The target, a thioesterase-like superfamily protein from Brucella: MGHVNNAVYLRWVQEAVISYWQAKSSIENQAQLLWVALKHEISYHAPLFLNDSVEALVTATGMKGSRAFFTTTIKRSDDVATEVNSSWCCVDAETRRPRRIDENIARIFLPG

The starting binder, a nanobody numbered sequentially along its chain: EVQLVESGGGLVQPGGSLRLSCAASDYTSSIQMNGWYRQAPGKGREFVAAIKVGGGTAYADSVKGRFTISRDNSKNTVYLQMNSLRAEDTAVYYCAAWEFKGTIKLYWGQGTQVTVSS

The site was largely helical. Binder Tyr37 hydrogen-bonded to the backbone of target Ala31, which was also surrounded by binder Met33, Phe47 and Trp98. Binder Gln32 and Lys52 hydrogen-bonded to target Gln22 and Gln30, respectively. CDR3 covered target Ile18, strand residue Leu34 and loop residue Ala93, while framework Arg45 lay against target Glu94. All structures and outcomes here came from computed predictions, not from measurements.

## Candidate 1

F100L and L106D, both in CDR3, underperformed the starting design in silico by a wide margin. Binder Phe100 had rested on target Ile18 and Gln22, and Leu106 on target Ala93. The variant could not be placed reliably, but shrinking one hydrophobic side chain and charging another plausibly weakened that packing.

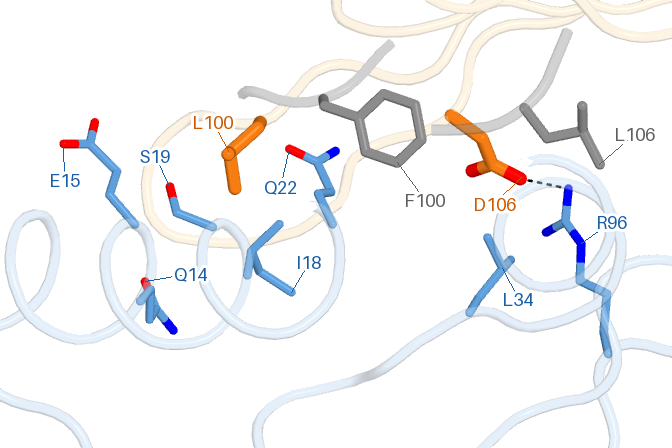
F100L and L106D, with old side chains gray, new ones orange and target residues, including Ile18, Gln22 and Leu34, blue. Only one of the repeated predictions is pictured each time, with dashes for its possible hydrogen bonds; some don't hold up in repeat predictions, and the text doesn't count them.

## Candidate 2

Pairing F100L with L106H also underperformed the start in silico, though less severely, and again gave no dependable pose. Only position 106 differed from the previous candidate, so histidine was better tolerated than aspartate, perhaps because a mostly neutral ring is easier to bury beside target Ala93.

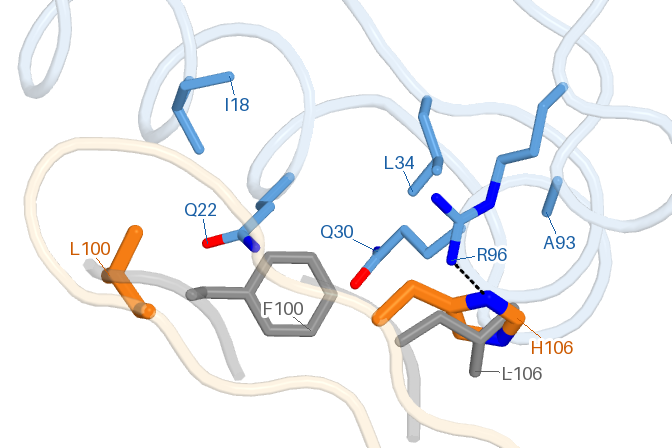
L106H and F100L with target Ile18, Gln22, Leu34 and Ala93.

## Candidate 3

With F100T and G102K in CDR3, the binder underperformed in silico, leaving the start as the incumbent. Threonine removed the ring that had covered target Ile18, while lysine added a long cationic chain where glycine had grazed target Gln14 and Glu15. The new geometry was uncertain, and either replacement could have been responsible.

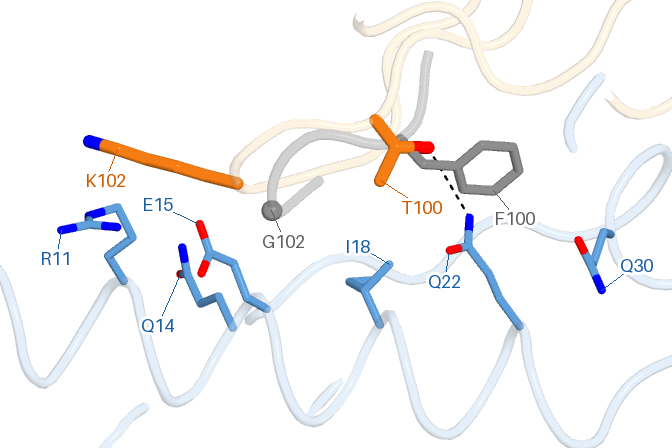
F100T and G102K with target Arg11, Gln14, Glu15, Ile18 and Gln22.

## Candidate 4

M33L in CDR1 and A58G in CDR2 outperformed the start in silico, and this design became the incumbent. Leu33 kept methionine's packing against target Gln30 and Ala31. Gly58 gave up most of alanine's contact with target Ile27 and Glu28, but the backbone of neighbouring binder Tyr59 gained a hydrogen bond to Glu28. Removing the methyl may have let that backbone settle closer, although the replacements were not tested separately.

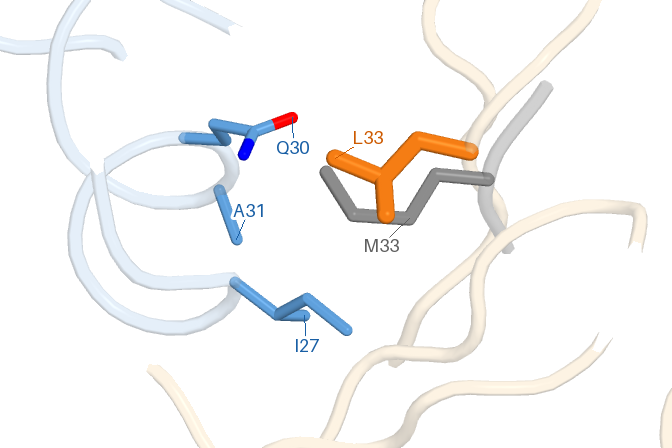
M33L beside target Ile27, Gln30 and Ala31.

## Candidate 5

Y59V in CDR2 with I104L in CDR3 underperformed heavily in silico. Binder Tyr59 had supplied the backbone bond to target Glu28, and Ile104 had bridged target Ile18 and Leu34. No trustworthy pose emerged, but altered branching at either position could have disturbed the fit.

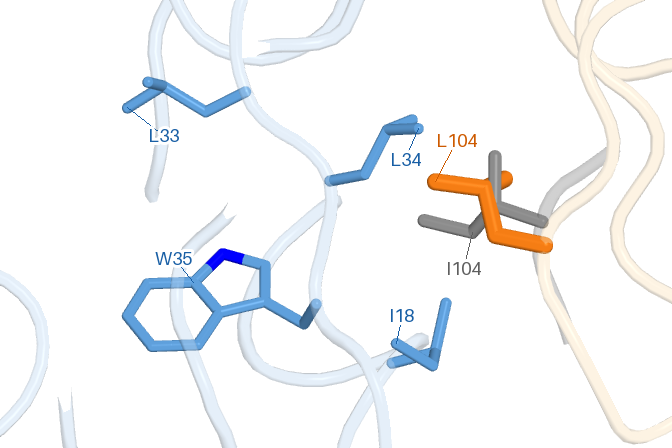
I104L among target Ile18, Leu33, Leu34 and Trp35.

## Candidate 6

The candidate carrying L33Q and L106R greatly underperformed the incumbent in silico. Binder Leu33 had lain against target Gln30 and Ala31, and Leu106 against target Ala93. The new contacts were unresolved, but alanine methyls would offer polar side chains little compensation for shedding their water.

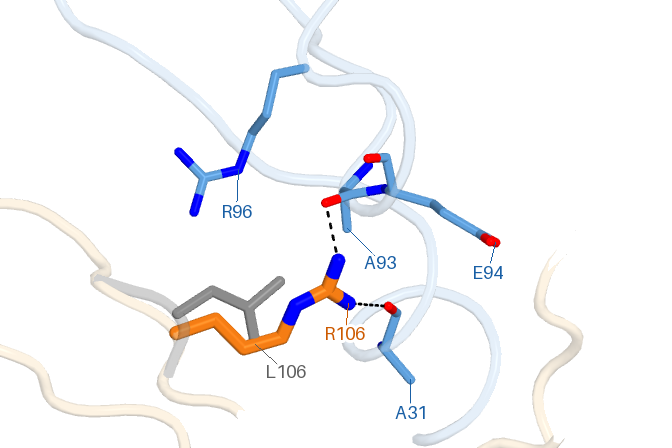
L106R near target Ala93, Glu94 and Arg96.

## Candidate 7

Together, the CDR3 replacements W98Y and L106N underperformed sharply in silico. They reduced the ring over target Ala31 and substituted an amide for the leucine on target Ala93. Lost hydrophobic coverage was a reasonable explanation, though there was no reliable complex to check it against.

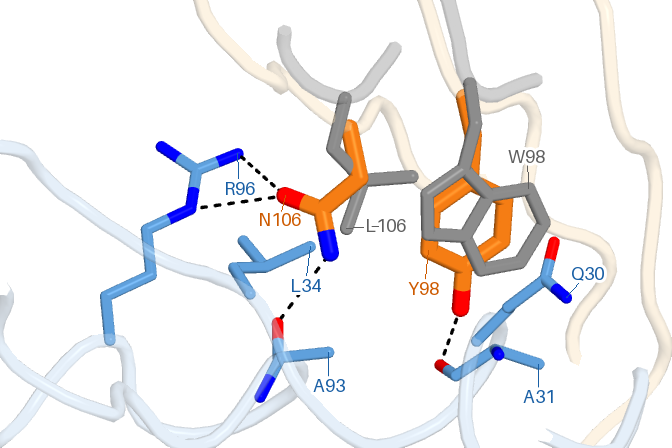
W98Y and L106N with target Gln30, Ala31 and Ala93.

## Candidate 8

Q32M in CDR1, combined with W98F, likewise underperformed by a large margin in silico. Binder Gln32 had only brushed target Gln22 in the incumbent, whereas Trp98 had sat against target Ala31. The pose became uncertain, but another loss with a smaller aromatic suggested that the full indole mattered.

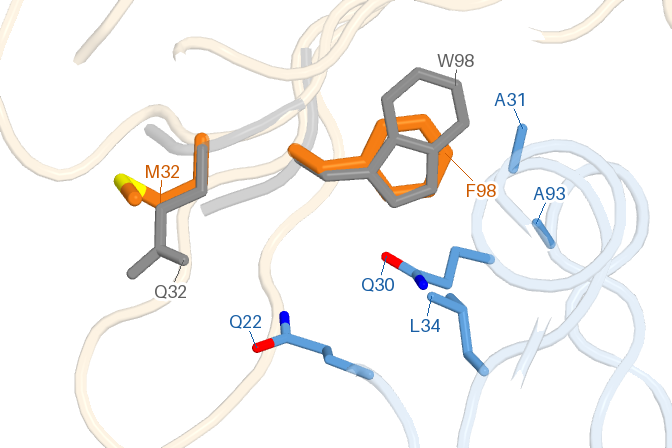
W98F and Q32M with target Gln22, Gln30 and Ala31.

## Candidate 9

With G58D and I104P, the design underperformed severely in silico and could not be positioned with confidence. Binder Gly58 had lain near target Glu28, which might repel an aspartate. Proline would have constrained CDR3 while removing isoleucine's reach toward target Ile18 and Leu34.

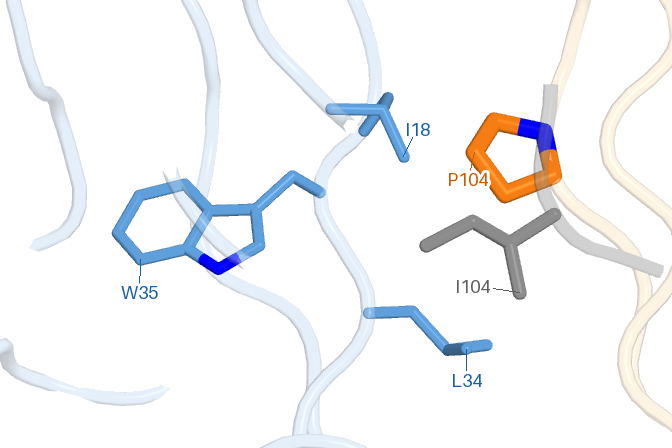
I104P beside target Ile18, Leu34 and Trp35.

## Candidate 10

A50L in CDR2, paired with I104L, far underperformed the incumbent in silico. Binder Ala50 had just reached target Ile27 and Ala31, so leucine may have crowded them, though no credible pose showed this. I104L again altered the side chain on target Ile18 and Leu34, making it a recurring suspect.

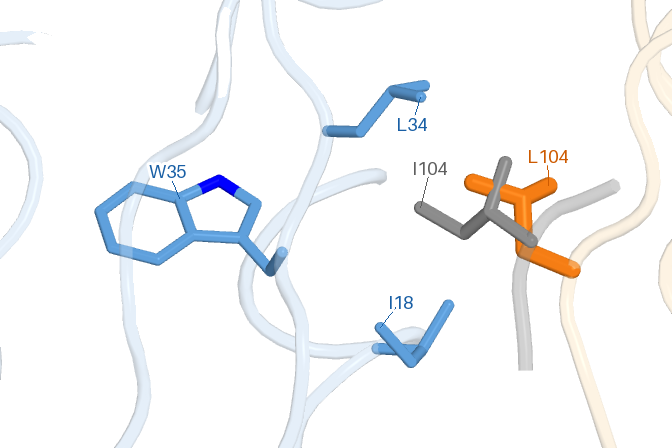
I104L with target Ile18, Leu34 and Trp35, the variant superimposed on the earlier design's pose.

## Candidate 11

Y59L and L106P underperformed badly in silico. Leu59 lost the backbone hydrogen bond to target Glu28, and Pro106 lay against target Leu34 instead of Ala93. Binder Tyr37 also stopped packing against target Glu94, suggesting a looser fit on both helix and loop.

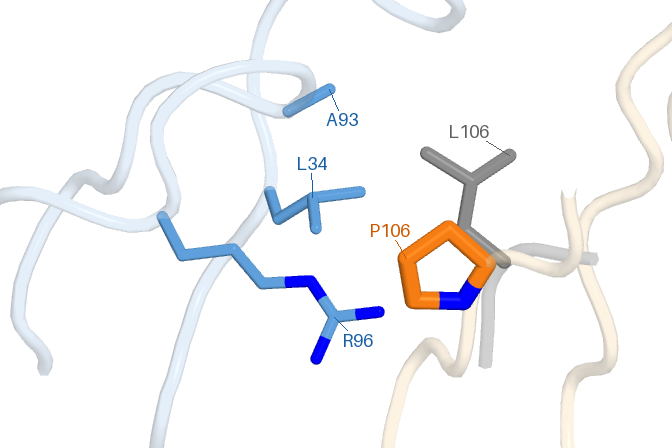
L106P with target Leu34, Ala93 and Arg96.

## Candidate 12

Q32I in CDR1 and T57A in CDR2 outperformed the incumbent in silico, and both were carried forward. Ile32 packed against target Gln22, which glutamine had only skimmed, while position 57 stayed marginal to target Ile27. Binder Trp108 gained packing with target Glu94, and Phe100 lost its own with target Gln22. The gain probably reflected the balance of these shifts.

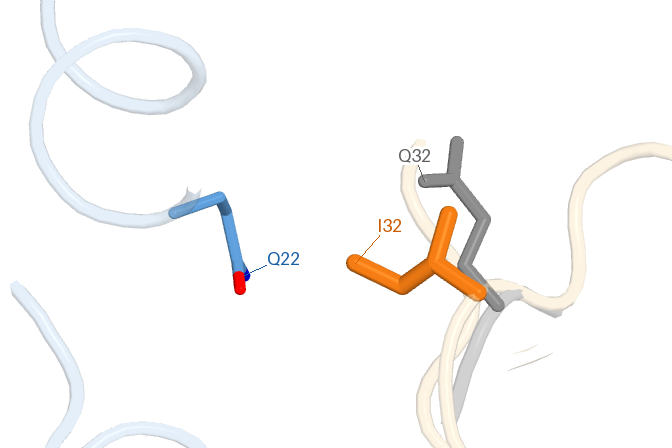
Q32I beside target Gln22.

## Candidate 13

G56L in CDR2 and G102M in CDR3 roughly matched the incumbent in silico and were not kept. Where the glycines had scarcely met the target, Leu56 packed against its Ile27 and Met102 against its Arg11 and Gln14. The contacts did not explain why this brought no benefit.

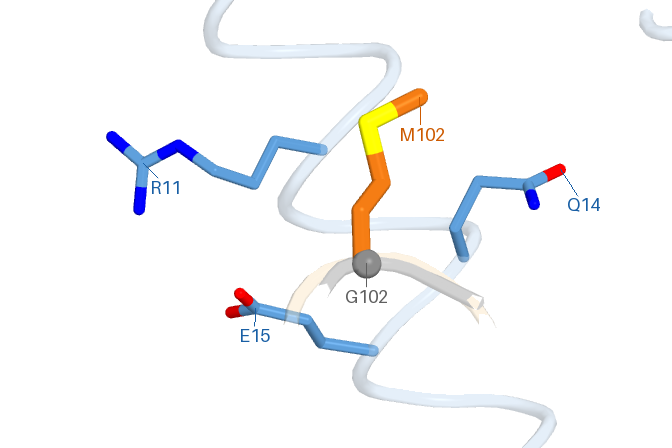
G102M with target Arg11, Gln14 and Glu15.

## Candidate 14

The reversion I32Q, together with G102W, outperformed the incumbent in silico and replaced it. Unlike glycine, Trp102 spread across target Arg11, Gln14 and Glu15, and its backbone hydrogen-bonded to Gln14. Binder Gln32 recovered its hydrogen bond to target Gln22. A broad indole may suit the aliphatic stems of those long helical side chains, though its contribution was not isolated.

Elsewhere, binder Trp98 gained a hydrogen bond to the target Gln30 backbone, Phe100 returned to target Gln22, and Ile104 exchanged target Leu34 for Trp35. Binder Lys52 lost a bond to the target Gln22 backbone, and Trp108 its packing with target Glu94.

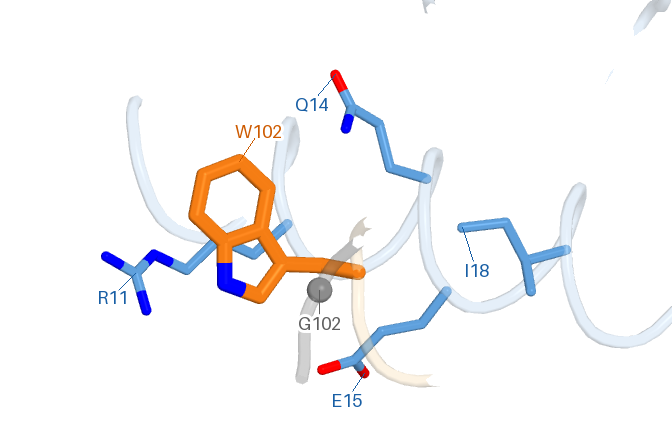
G102W with target Arg11, Gln14, Glu15 and Ile18.

## Candidate 15

G58Q and W98G underperformed the new incumbent drastically in silico. The binder adopted a different pose, with Gln58 hydrogen-bonded to target Glu15, rather than sitting by Ile27 and Glu28, and Gly98 hardly reaching target Trp12. Losing the indole on target Gln30 and Ala31, adding bulk at 58, or both may have undone the original arrangement.

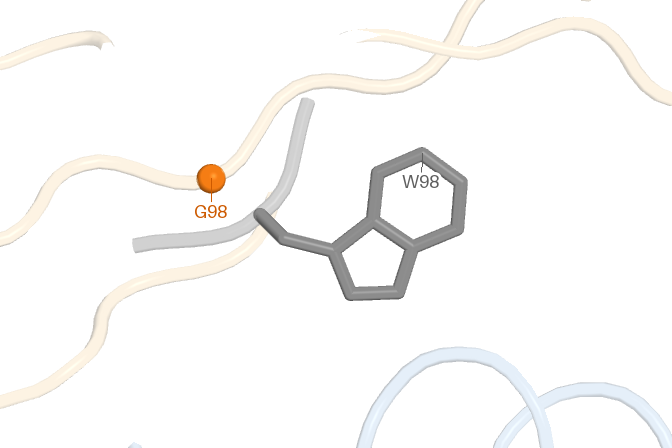
W98G, with the old binder superimposed on the new pose and no target residue close enough to draw.

## Candidate 16

S30G in CDR1 with L106M came out about level with the incumbent in silico, so neither was adopted. Binder position 30 made no stable contact in either form. Met106 retained target Ala93 and added Leu34, consistent with a position that accepts a flexible hydrophobic chain.

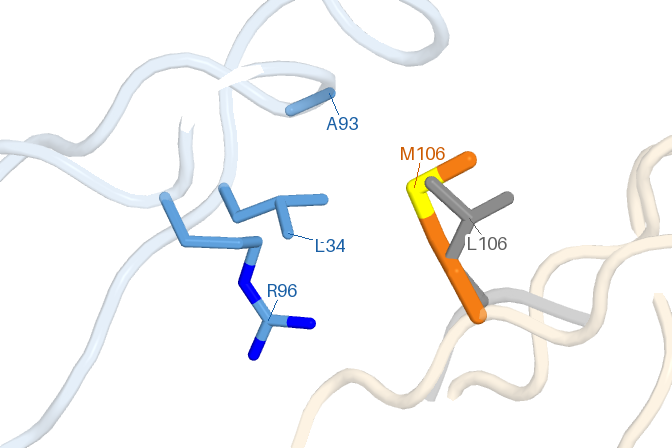
L106M with target Leu34, Ala93 and Arg96.

## Candidate 17

A57G in CDR2 and K105T in CDR3 made little difference in silico, and the incumbent stood. Position 57 still only grazed target Ile27, and neither residue at 105 engaged the target consistently. Binder Ile104 lost its packing with target Trp35 at no evident cost.

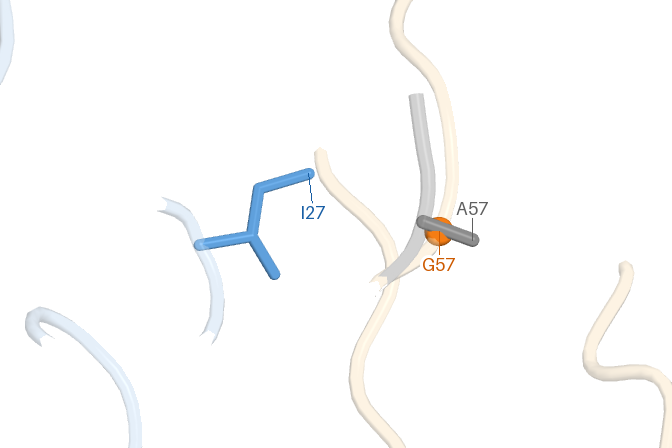
A57G near target Ile27.

## Candidate 18

With G56F and I104Y, the binder underperformed steeply in silico. Phe56 added packing against target Ile27, but Tyr104 left target Ile18 and Trp35 for Leu34. Binder Trp98 switched its hydrogen bond from the backbone of target Gln30 to that of Ala31, and Trp108 regained target Glu94. Tyrosine may have fitted isoleucine's space poorly, although Phe56 could also have contributed.

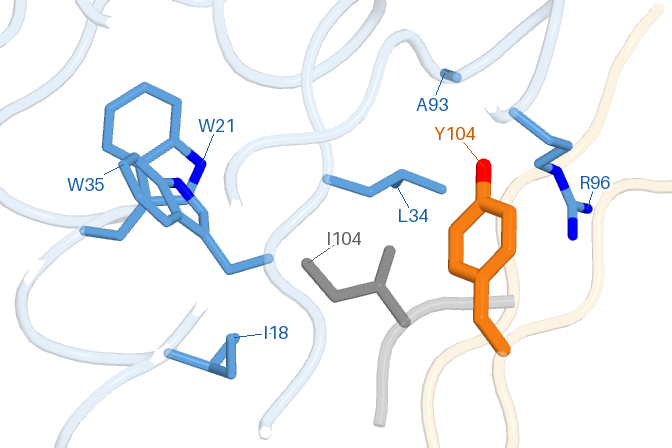
I104Y among target Ile18, Trp21, Leu34 and Trp35.

## The design and its site

The best design overall was candidate 14: EVQLVESGGGLVQPGGSLRLSCAASDYTSSIQLNGWYRQAPGKGREFVAAIKVGGGAGYADSVKGRFTISRDNSKNTVYLQMNSLRAEDTAVYYCAAWEFKWTIKLYWGQGTQVTVSS

It carried M33L, T57A, A58G and G102W, far outperformed the start in silico, and had a confidently predicted interface.

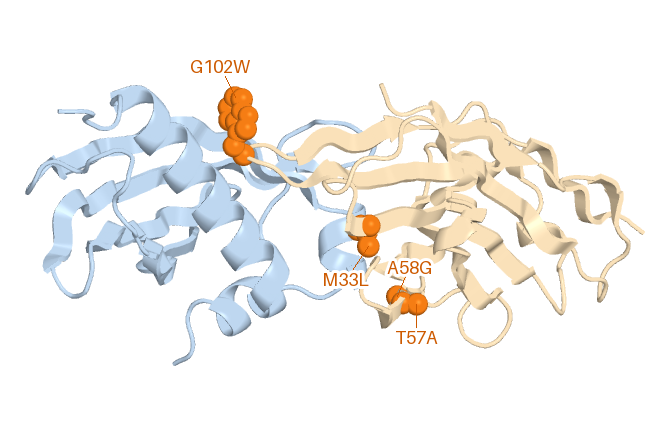
The whole final complex, with the target pale blue, the binder pale orange and side chains that differ from the start as orange spheres.

The predictions favored a hydrophobic CDR3: Trp98 on target Gln30 and Ala31, Phe100 on target Ile18 and Gln22, Trp102 across target Arg11, Gln14 and Glu15, Ile104 on target Ile18, and leucine or methionine at 106 on target Ala93. Around it, they favored aliphatic Leu33 together with a minimal Gly58, and hydrogen bonds from binder Gln32 and the Tyr59 backbone. Binder Tyr37, Arg45, Phe47 and Lys52 also carried the interface but were never varied.

The predictions disfavored designs with smaller residues at 98 or 100, polar residues at 33 or 106, proline at 106, larger residues at 50 or 58, or any tested replacement of Tyr59 or Ile104. Because replacements came in pairs, these warnings were firmest where they recurred, at 98, 100, 104 and 106. Extra contact alone was not enough, and the designs that advanced kept those CDR3 side chains while refining the fit around them.